A tyrosine on one of the target's helices sat in the middle of this site, with a methionine and a second tyrosine along the same helix and a proline-bearing strand alongside. The target was a TonB C-terminal domain-containing protein from Bacteroidota, and the binder a helical miniprotein of 94 residues. All structures and outcomes here were predictions, with nothing measured at the bench.

Target sequence: MKILFSVILIGLASLAFSQDTVKYINKEVLVDREPAYPAGEMALYSFIYQNLRFPDAAKKQTIDVEVSVSWEVLTDGSVGNVQFLRKAGYGIDEEIEKLIRSQKFLPCIQEGKIVKMTMMMNLPVQRRADTN

Starting binder: DDDDDEDVIRMFMKVLQNEMDKFSEGDAEELRKSFDKITAEYENYLERKRAGGGGGDDEKDKKAVKKILSELQELMRRFQEWKRRRRRRRRRRD

Predicted complex (target, then binder):
Amino acid sequence: MKILFSVILIGLASLAFSQDTVKYINKEVLVDREPAYPAGEMALYSFIYQNLRFPDAAKKQTIDVEVSVSWEVLTDGSVGNVQFLRKAGYGIDEEIEKLIRSQKFLPCIQEGKIVKMTMMMNLPVQRRADTN
Amino acid sequence: DDDDDEDVIRMFMKVLQNEMDKFSEGDAEELRKSFDKITAEYENYLERKRAGGGGGDDEKDKKAVKKILSELQELMRRFQEWKRRRRRRRRRRD
């Protein structure tokens, strides 16, 4: 009975949990903190949609597009280069950029150092045309 | 403007749907039920507005839209918190 109990205990200690935990810990040491919006991604969507103004050029258009935008988060949390992979057009992208630039982000921490890192967002943009 | 607020509601609803679709249907069940309820409220609002001939009670419509927006904002916040809790649970498992 004692020998069988010891074998079961050794079997439990050999579970992949220990190996998986070691692999996970090693990955965490390499990546301390990804860049982020302080209140979280959903709060960033809320900020953008509540403050997004459609330029006059956009008001005659029916718009249904997913804007894809990336921006550098600098070491002080400010916004660096902004790039649009997919645009809405009609001046909307410039309004989105203004909103992103007005915000502060938590910079990336990698191996104990604050580093510049890019964030990305896919942003559905929808508007019905005002008039024919 | 009510029309501008309706565009915002639709964009919030689209974002919530897209984010929920990243997880299995069994995940975040309470949040999905809340989303369905808000969606039904918005559909009822649109039906009432259409039946009123577009010139109905502007103050009543404005209140309804602001209520729906407030509910969507709160759902966005609850979903963010659910995502944070899920991330902590997965890290503990790994």

The binder's first helix lay across the target's Tyr45, Tyr49 and strand residues Pro124 to Arg127, while its third helix met the target around Met42. Below, mutated residues always belong to the binder, and the partners they touch to the target.

## Candidate 1: E19R+D94S

Glu19, in the first helix, rested on Met42 near the like-charged Glu41; terminal Asp94 grazed Tyr24. The candidate scored far below the starting design. Arg19 gained a salt bridge to Glu41 and a hydrogen bond to Tyr45, while Ser94 had no steady partner. These contacts did not explain the drop.

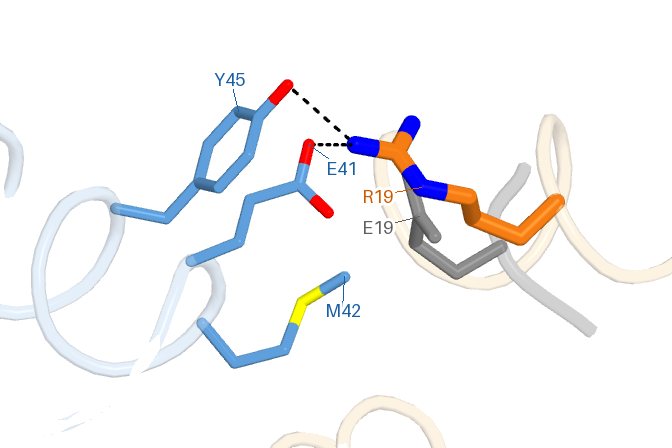
E19R beside the target's Glu41, Met42 and Tyr45, with the old side chain gray, the new one orange and target residues blue. Each close-up shows one of several predicted models, with close polar atoms joined by dashes; the text goes by what most predictions agree on, which may be fewer bonds.

## Candidate 2: E6W+K83Y

Glu6 formed a salt bridge with Arg128, and third-helix Lys83 another with Glu41. This pair scored below the start. The binder shifted, Trp6 found no lasting contact and Tyr83 leaned on Met42. Trading two charge pairs for aromatic rings probably cost more than it returned.

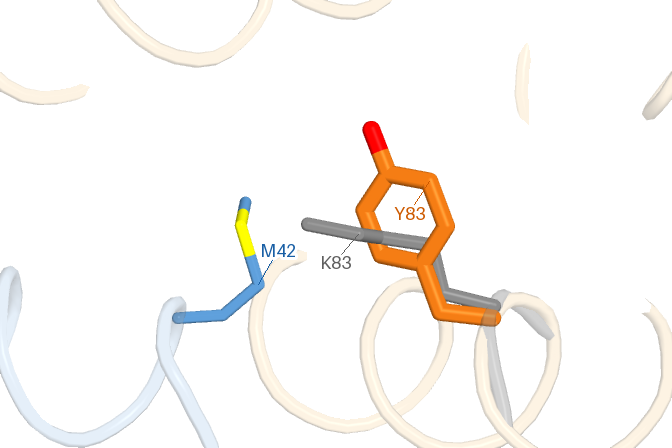
K83Y near the target's Met42, with the old binder laid onto the new pose.

## Candidate 3: V15W+K83H

Val15 nestled among Tyr45, Tyr49 and Pro124, and Lys83 paired with Glu41. The score fell far below the start, and the binder could not be placed confidently. Tryptophan may have been too large for valine's niche, though histidine would also have weakened the charge pairing.

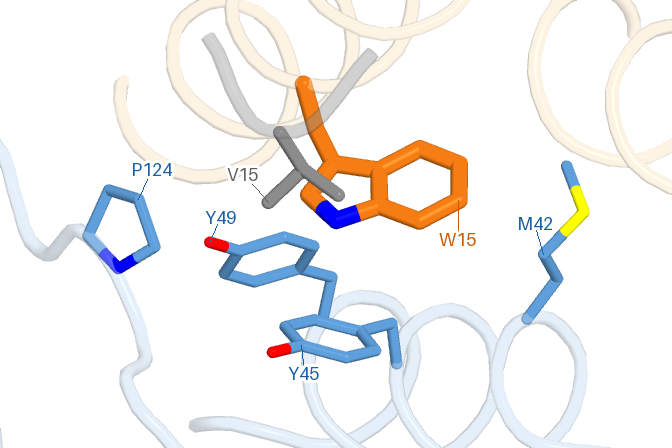
V15W among the target's Met42, Tyr45, Tyr49 and Pro124.

## Candidate 4: R10F+M11R

Arg10 lay against the like-charged Arg128, while Met11 reached Tyr49, Phe54, Val125 and Gln126. The result was far below the start, with no reliable pose. Pushing a charge into methionine's largely nonpolar surroundings was a plausible cause, but Phe10 could have contributed.

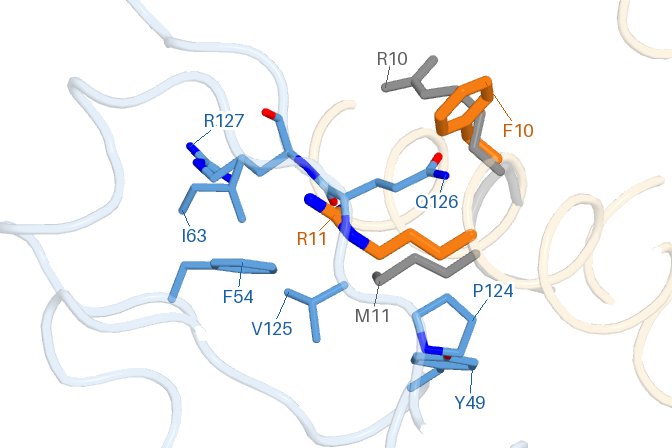
M11R and R10F on the earlier pose, near the target's Tyr49, Phe54 and Pro124 to Arg127.

## Candidate 5: D3P+F12W

Asp3 brushed Arg128, and Phe12 lay on Ser46 and Tyr49. Together the mutations scored far below the start. Pro3 met Phe54 and Trp12 added Tyr45, but the binder moved, losing the salt bridges from its Asp4 and Asp7 to the target's Arg127. The larger ring or the proline may have displaced the helix.

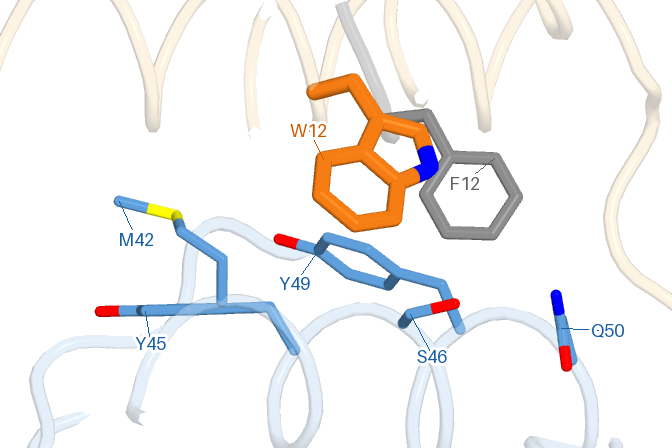
F12W against the target's Tyr45, Ser46 and Tyr49.

## Candidate 6: E19L+R84E

Glu19 touched Met42 near Glu41, and third-helix Arg84 hydrogen-bonded to the backbone of Ala39. This candidate landed far below the start. Leu19 kept Met42, but Glu84 had no stable partner. Relieving the apparent repulsion at position 19 was evidently not enough, and the lost hydrogen bond may have mattered.

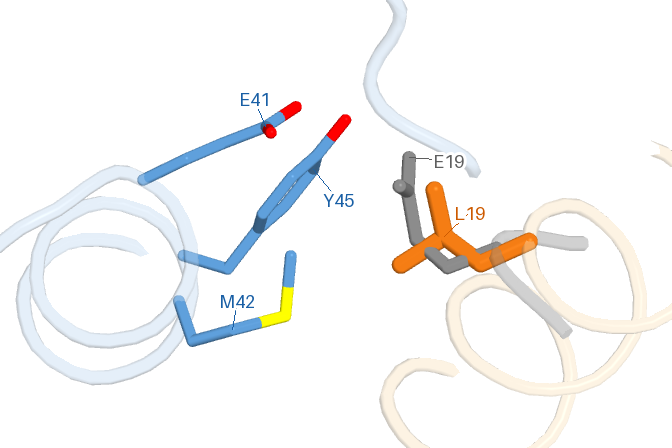
E19L beside the target's Glu41, Met42 and Tyr45.

## Candidate 7: R10V+N18M

Arg10 sat against Arg128, and Asn18 only skimmed Glu66 and Pro124. The candidate scored above the start and became the best design so far, carrying both mutations forward.

Val10 settled on Gln126, and Met18 spread across Tyr45, Asn122 and Pro124. The binder's Lys14 also gained a salt bridge to the target's Asp64, and its Glu19 a hydrogen bond to Tyr45. Removing a repulsion and covering the tyrosine and proline with a flexible, nonpolar chain could both have helped.

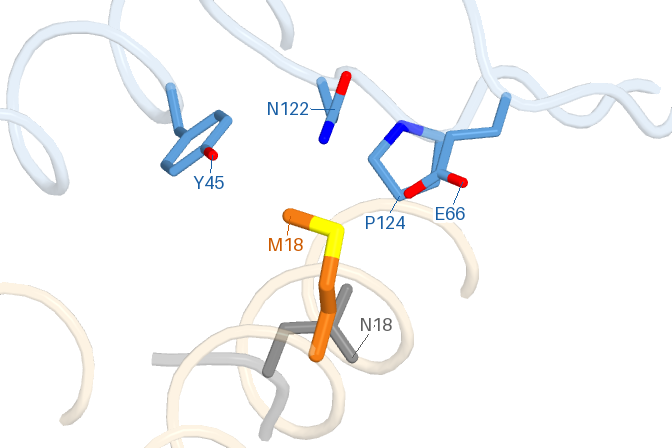
N18M among the target's Tyr45, Glu66, Asn122 and Pro124.

## Candidate 8: M11N+E19M

Met11 contacted Tyr49, Phe54, Val125 and Gln126; Glu19 touched Met42 and now hydrogen-bonded to Tyr45. The pair came in far below the best design so far. Asn11 bonded to the Gln126 backbone and Met19 lay on Glu41, Met42 and Tyr45, but the binder shifted and its Met18 left Tyr45 and Asn122. Losing glutamate's hydrogen bond may have loosened that region.

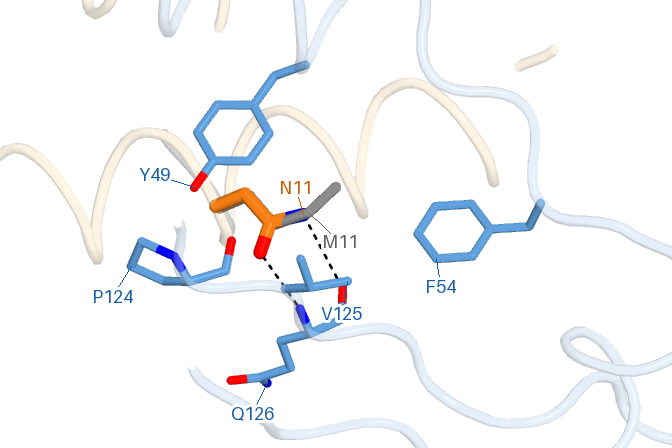
M11N near the target's Tyr49, Phe54 and Pro124 to Gln126.

## Candidate 9: M11N+K14A

Met11 again started between Tyr49 and the strand, while Lys14 touched Pro124 and paired with Asp64. This combination scored above the best design so far and replaced it.

Asn11 touched Tyr49 and Gln126 and hydrogen-bonded to the latter's backbone, and Ala14 fitted against Pro124 and Gln126. Shorter side chains perhaps let the helix sit closer to the strand. Since M11N appeared in the previous candidate too, its value seemed to depend on having Ala14, keeping Glu19, or both.

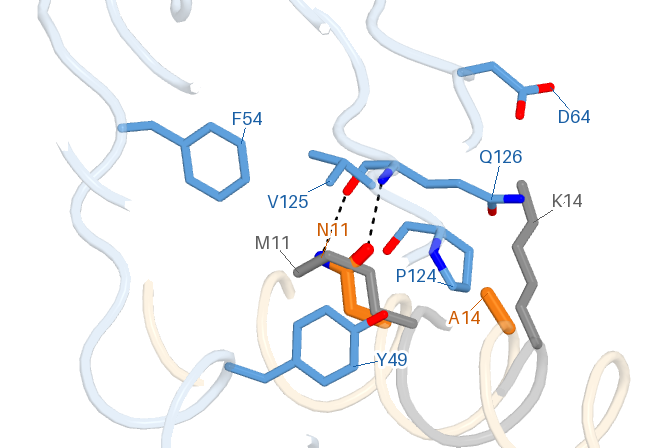
M11N and K14A near the target's Tyr49, Asp64, Pro124 and Gln126.

## Candidate 10: N11A+L16Y

Asn11 held the Gln126 backbone, and Leu16 touched Met42. The score dropped far below the best design so far, and no dependable pose emerged. Alanine could neither make asparagine's hydrogen bond nor fill space as methionine had, and tyrosine may have crowded Met42.

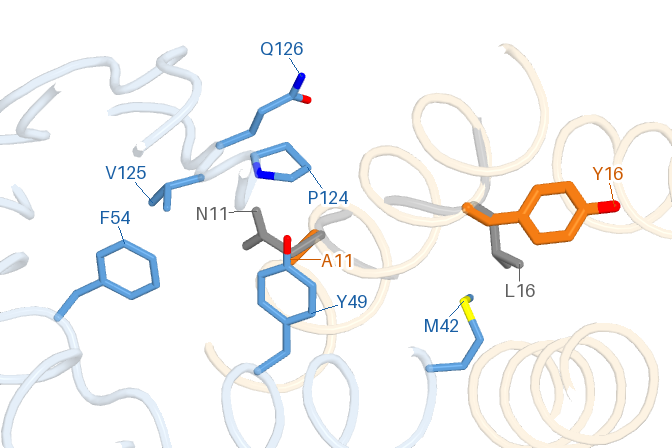
N11A and L16Y on the earlier pose, near the target's Met42, Tyr49 and Gln126.

## Candidate 11: Q73I+R93N

In the third helix, Gln73 grazed Gln50 and Arg93 had no regular partner. The candidate scored about level with the best design so far and was not kept. Ile73 rested on Gln50 while Asn93 stayed free, suggesting that extra contact at this edge added little.

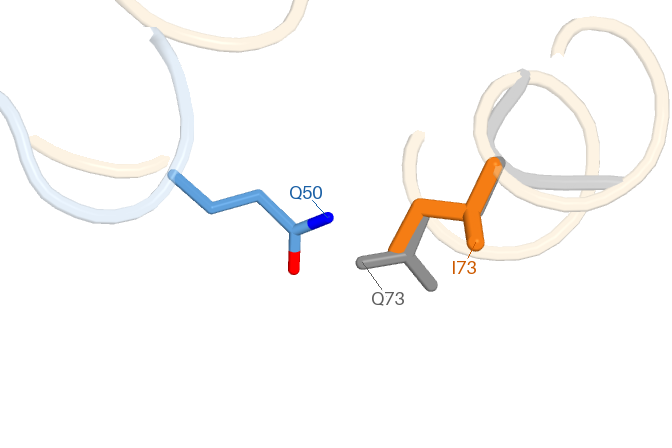
Q73I beside the target's Gln50, with the old binder laid onto the new pose.

## Candidate 12: N44A+R84D

Asn44, in the second helix, made no steady target contact, and Arg84 by now only brushed Ala39. The score was essentially unchanged, so the best design so far stood. Neither new residue engaged the target, and position 84 apparently mattered little in this design.

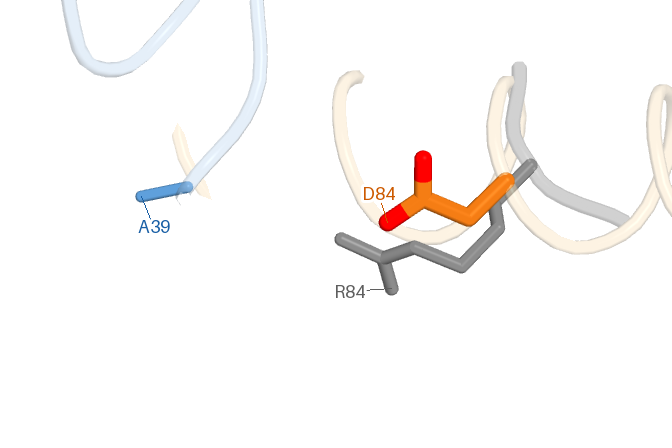
R84D near the target's Ala39.

## Candidate 13: V10F+K22M

Val10 lay on Gln126, and Lys22 just reached Tyr45. Their replacement scored far below the best design so far, without a trustworthy pose. Both candidates containing Phe10 ended this way, hinting that the ring was too bulky there, although it was never tested alone.

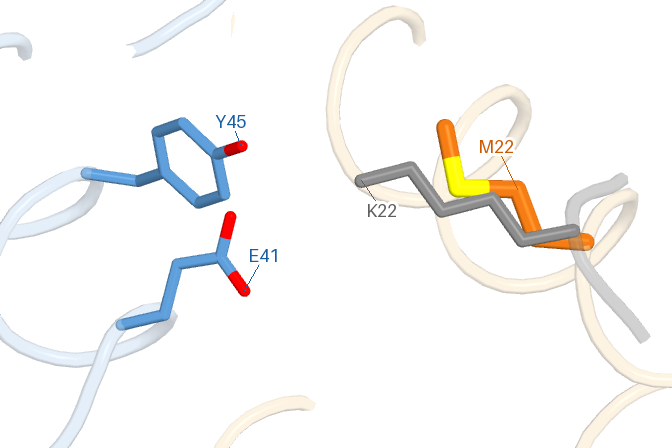
K22M on the earlier pose, near the target's Glu41 and Tyr45.

## Candidate 14: F12Q+M18S

Phe12 covered Ser46, Tyr49 and Gln50, and Met18 covered Tyr45, Asn122 and Pro124. This one scored below the best design so far. Gln12 kept Tyr49 and hydrogen-bonded to Ser46, but Ser18 lost steady contact. One polar bond probably could not replace so much nonpolar packing.

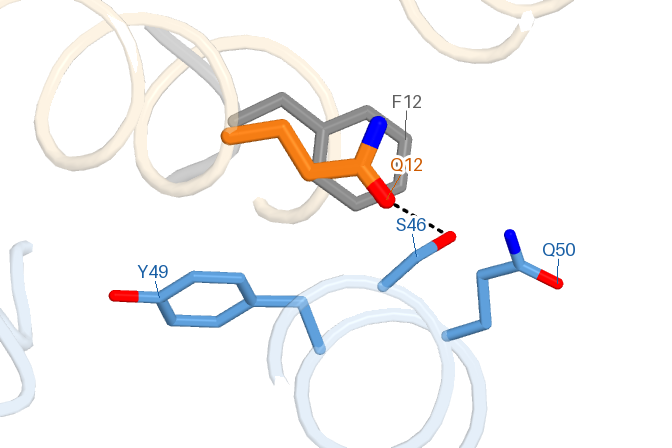
F12Q against the target's Ser46, Tyr49 and Gln50.

## Candidate 15: F12L+E19R

Phe12 spanned Ser46, Tyr49 and Gln50; Glu19 touched Met42 and bonded to Tyr45. The candidate fell below the best design so far. Leu12 no longer reached Gln50, and Arg19 paired with Glu41 but left Tyr45. The new salt bridge apparently did not offset those losses.

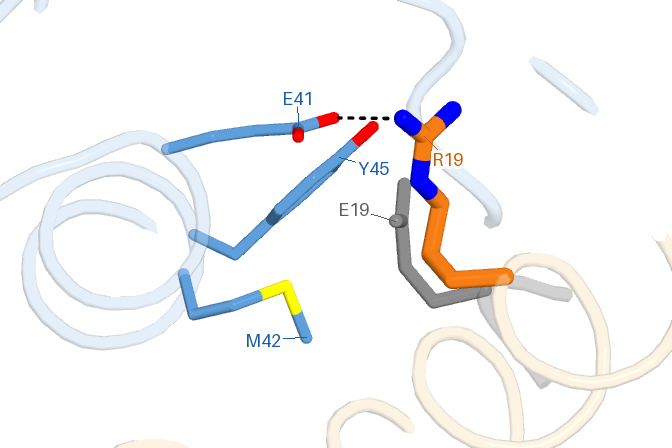
E19R beside the target's Glu41, Met42 and Tyr45.

## Candidate 16: V8A+Q80H

Val8 touched Gln50, while Gln80 lay on Gly40 and Met42 and hydrogen-bonded to the backbone of Glu41 and Met42. The outcome was far below the best design so far. Ala8 contacted Tyr49 instead, and His80 merely grazed Met42. Losing glutamine's backbone bonds likely loosened the third helix, though V8A may have shared the blame.

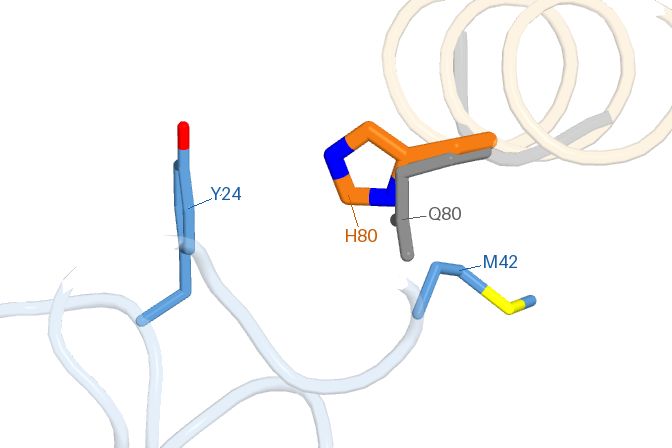
Q80H near the target's Tyr24 and Met42, with the old binder laid onto the new pose.

## Candidate 17: N11Y+Q73L

Asn11 touched Tyr49 and bonded to Gln126, and Gln73 skimmed Gln50. These mutations scored far below the best design so far. Tyr11 bonded to the Pro124 backbone instead, and Leu73 had no steady partner. The binder shifted, its Asp7 trading the target's Arg127 for Arg128, perhaps to accommodate the larger ring.

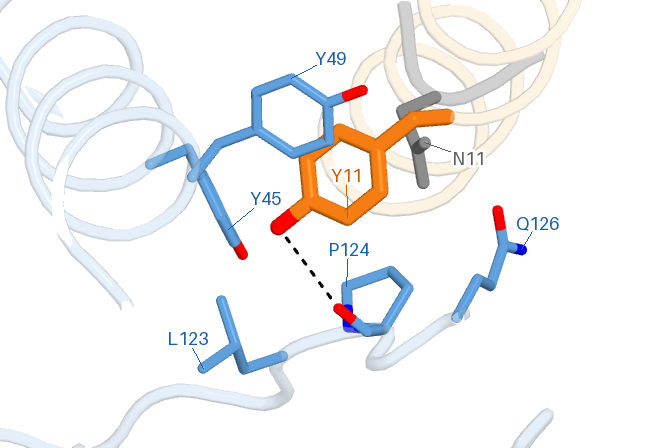
N11Y near the target's Tyr49, Pro124 and Gln126, with the old binder laid onto the new pose.

## Candidate 18: N11A+M76L

Asn11 linked Tyr49 and Gln126, and third-helix Met76 rested on Met42 and Ser46. The score ended far below the best design so far, with the binder's placement uncertain. A second such result with Ala11 pointed toward that mutation, without clearing Leu76.

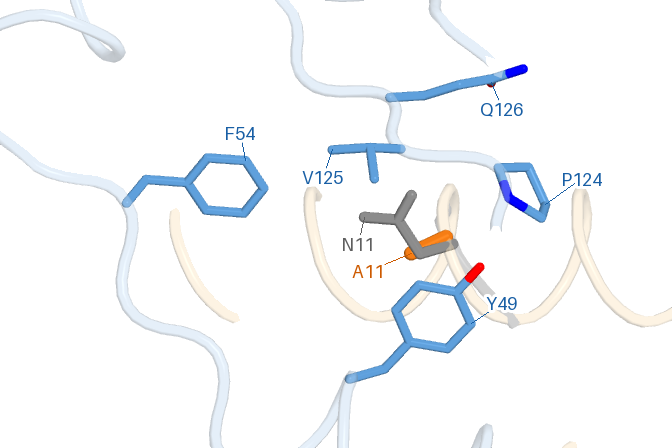
N11A on the earlier pose, near the target's Tyr49, Phe54 and Gln126.

## Candidate 19: M18F+E19Q

Met18 lay over Tyr45, Asn122 and Pro124, beside Glu19 and its bond to Tyr45. The pair scored below the best design so far. In a shifted pose, Phe18 only brushed Glu66 and Gln19 kept just Met42. Both had left Tyr45, possibly because a rigid ring could not follow the surface as methionine had.

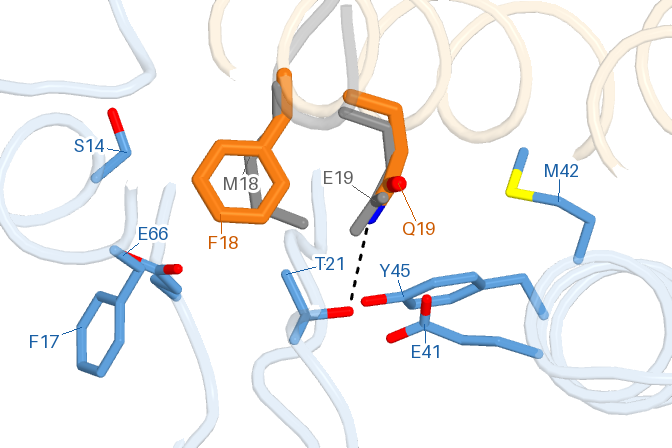
M18F and E19Q near the target's Met42, Tyr45 and Glu66, with the old binder laid onto the new pose.

## What the predictions favored

The overall best was candidate 9, carrying R10V+M11N+K14A+N18M. It scored above the start and had a confidently predicted interface.

Final binder: DDDDDEDVIVNFMAVLQMEMDKFSEGDAEELRKSFDKITAEYENYLERKRAGGGGGDDEKDKKAVKKILSELQELMRRFQEWKRRRRRRRRRRD

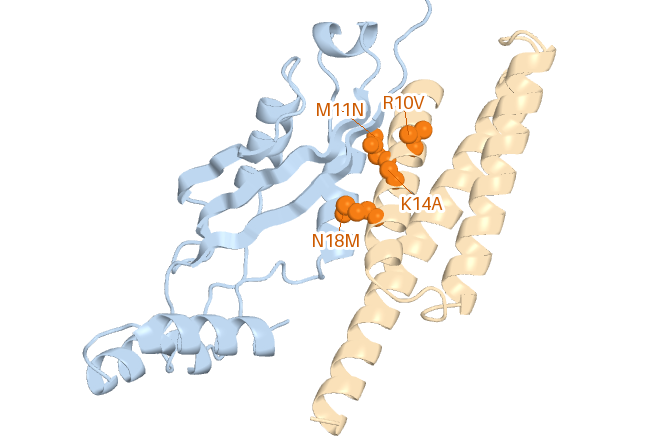
The final complex, with the target pale blue, the binder pale orange and side chains differing from the start as orange spheres.

Because mutations came in pairs, each positional preference remained an inference. Over the target's Tyr45, Tyr49 and Pro124, the predictions favored closely fitted nonpolar binder residues: Phe12, compact Val15 and flexible Met18. Along the strand they favored small Val10 and Ala14, with Asn11 bonding to the target's Gln126 backbone and Asp7 pairing with its Arg127.

Around the target's Met42, the favored design kept Leu16, Met76 and Phe79 for packing, Gln80 for backbone hydrogen bonds, and Lys83 opposite the target's Glu41. It also kept Glu19, bonded to the target's Tyr45; despite the nearby like charge, every candidate replacing it scored lower.

The predictions argued against larger rings at binder positions 10, 11, 12, 15 and 18, against alanine or arginine at 11, and against giving up the packing at 12 and 18 or the backbone bonds at 80.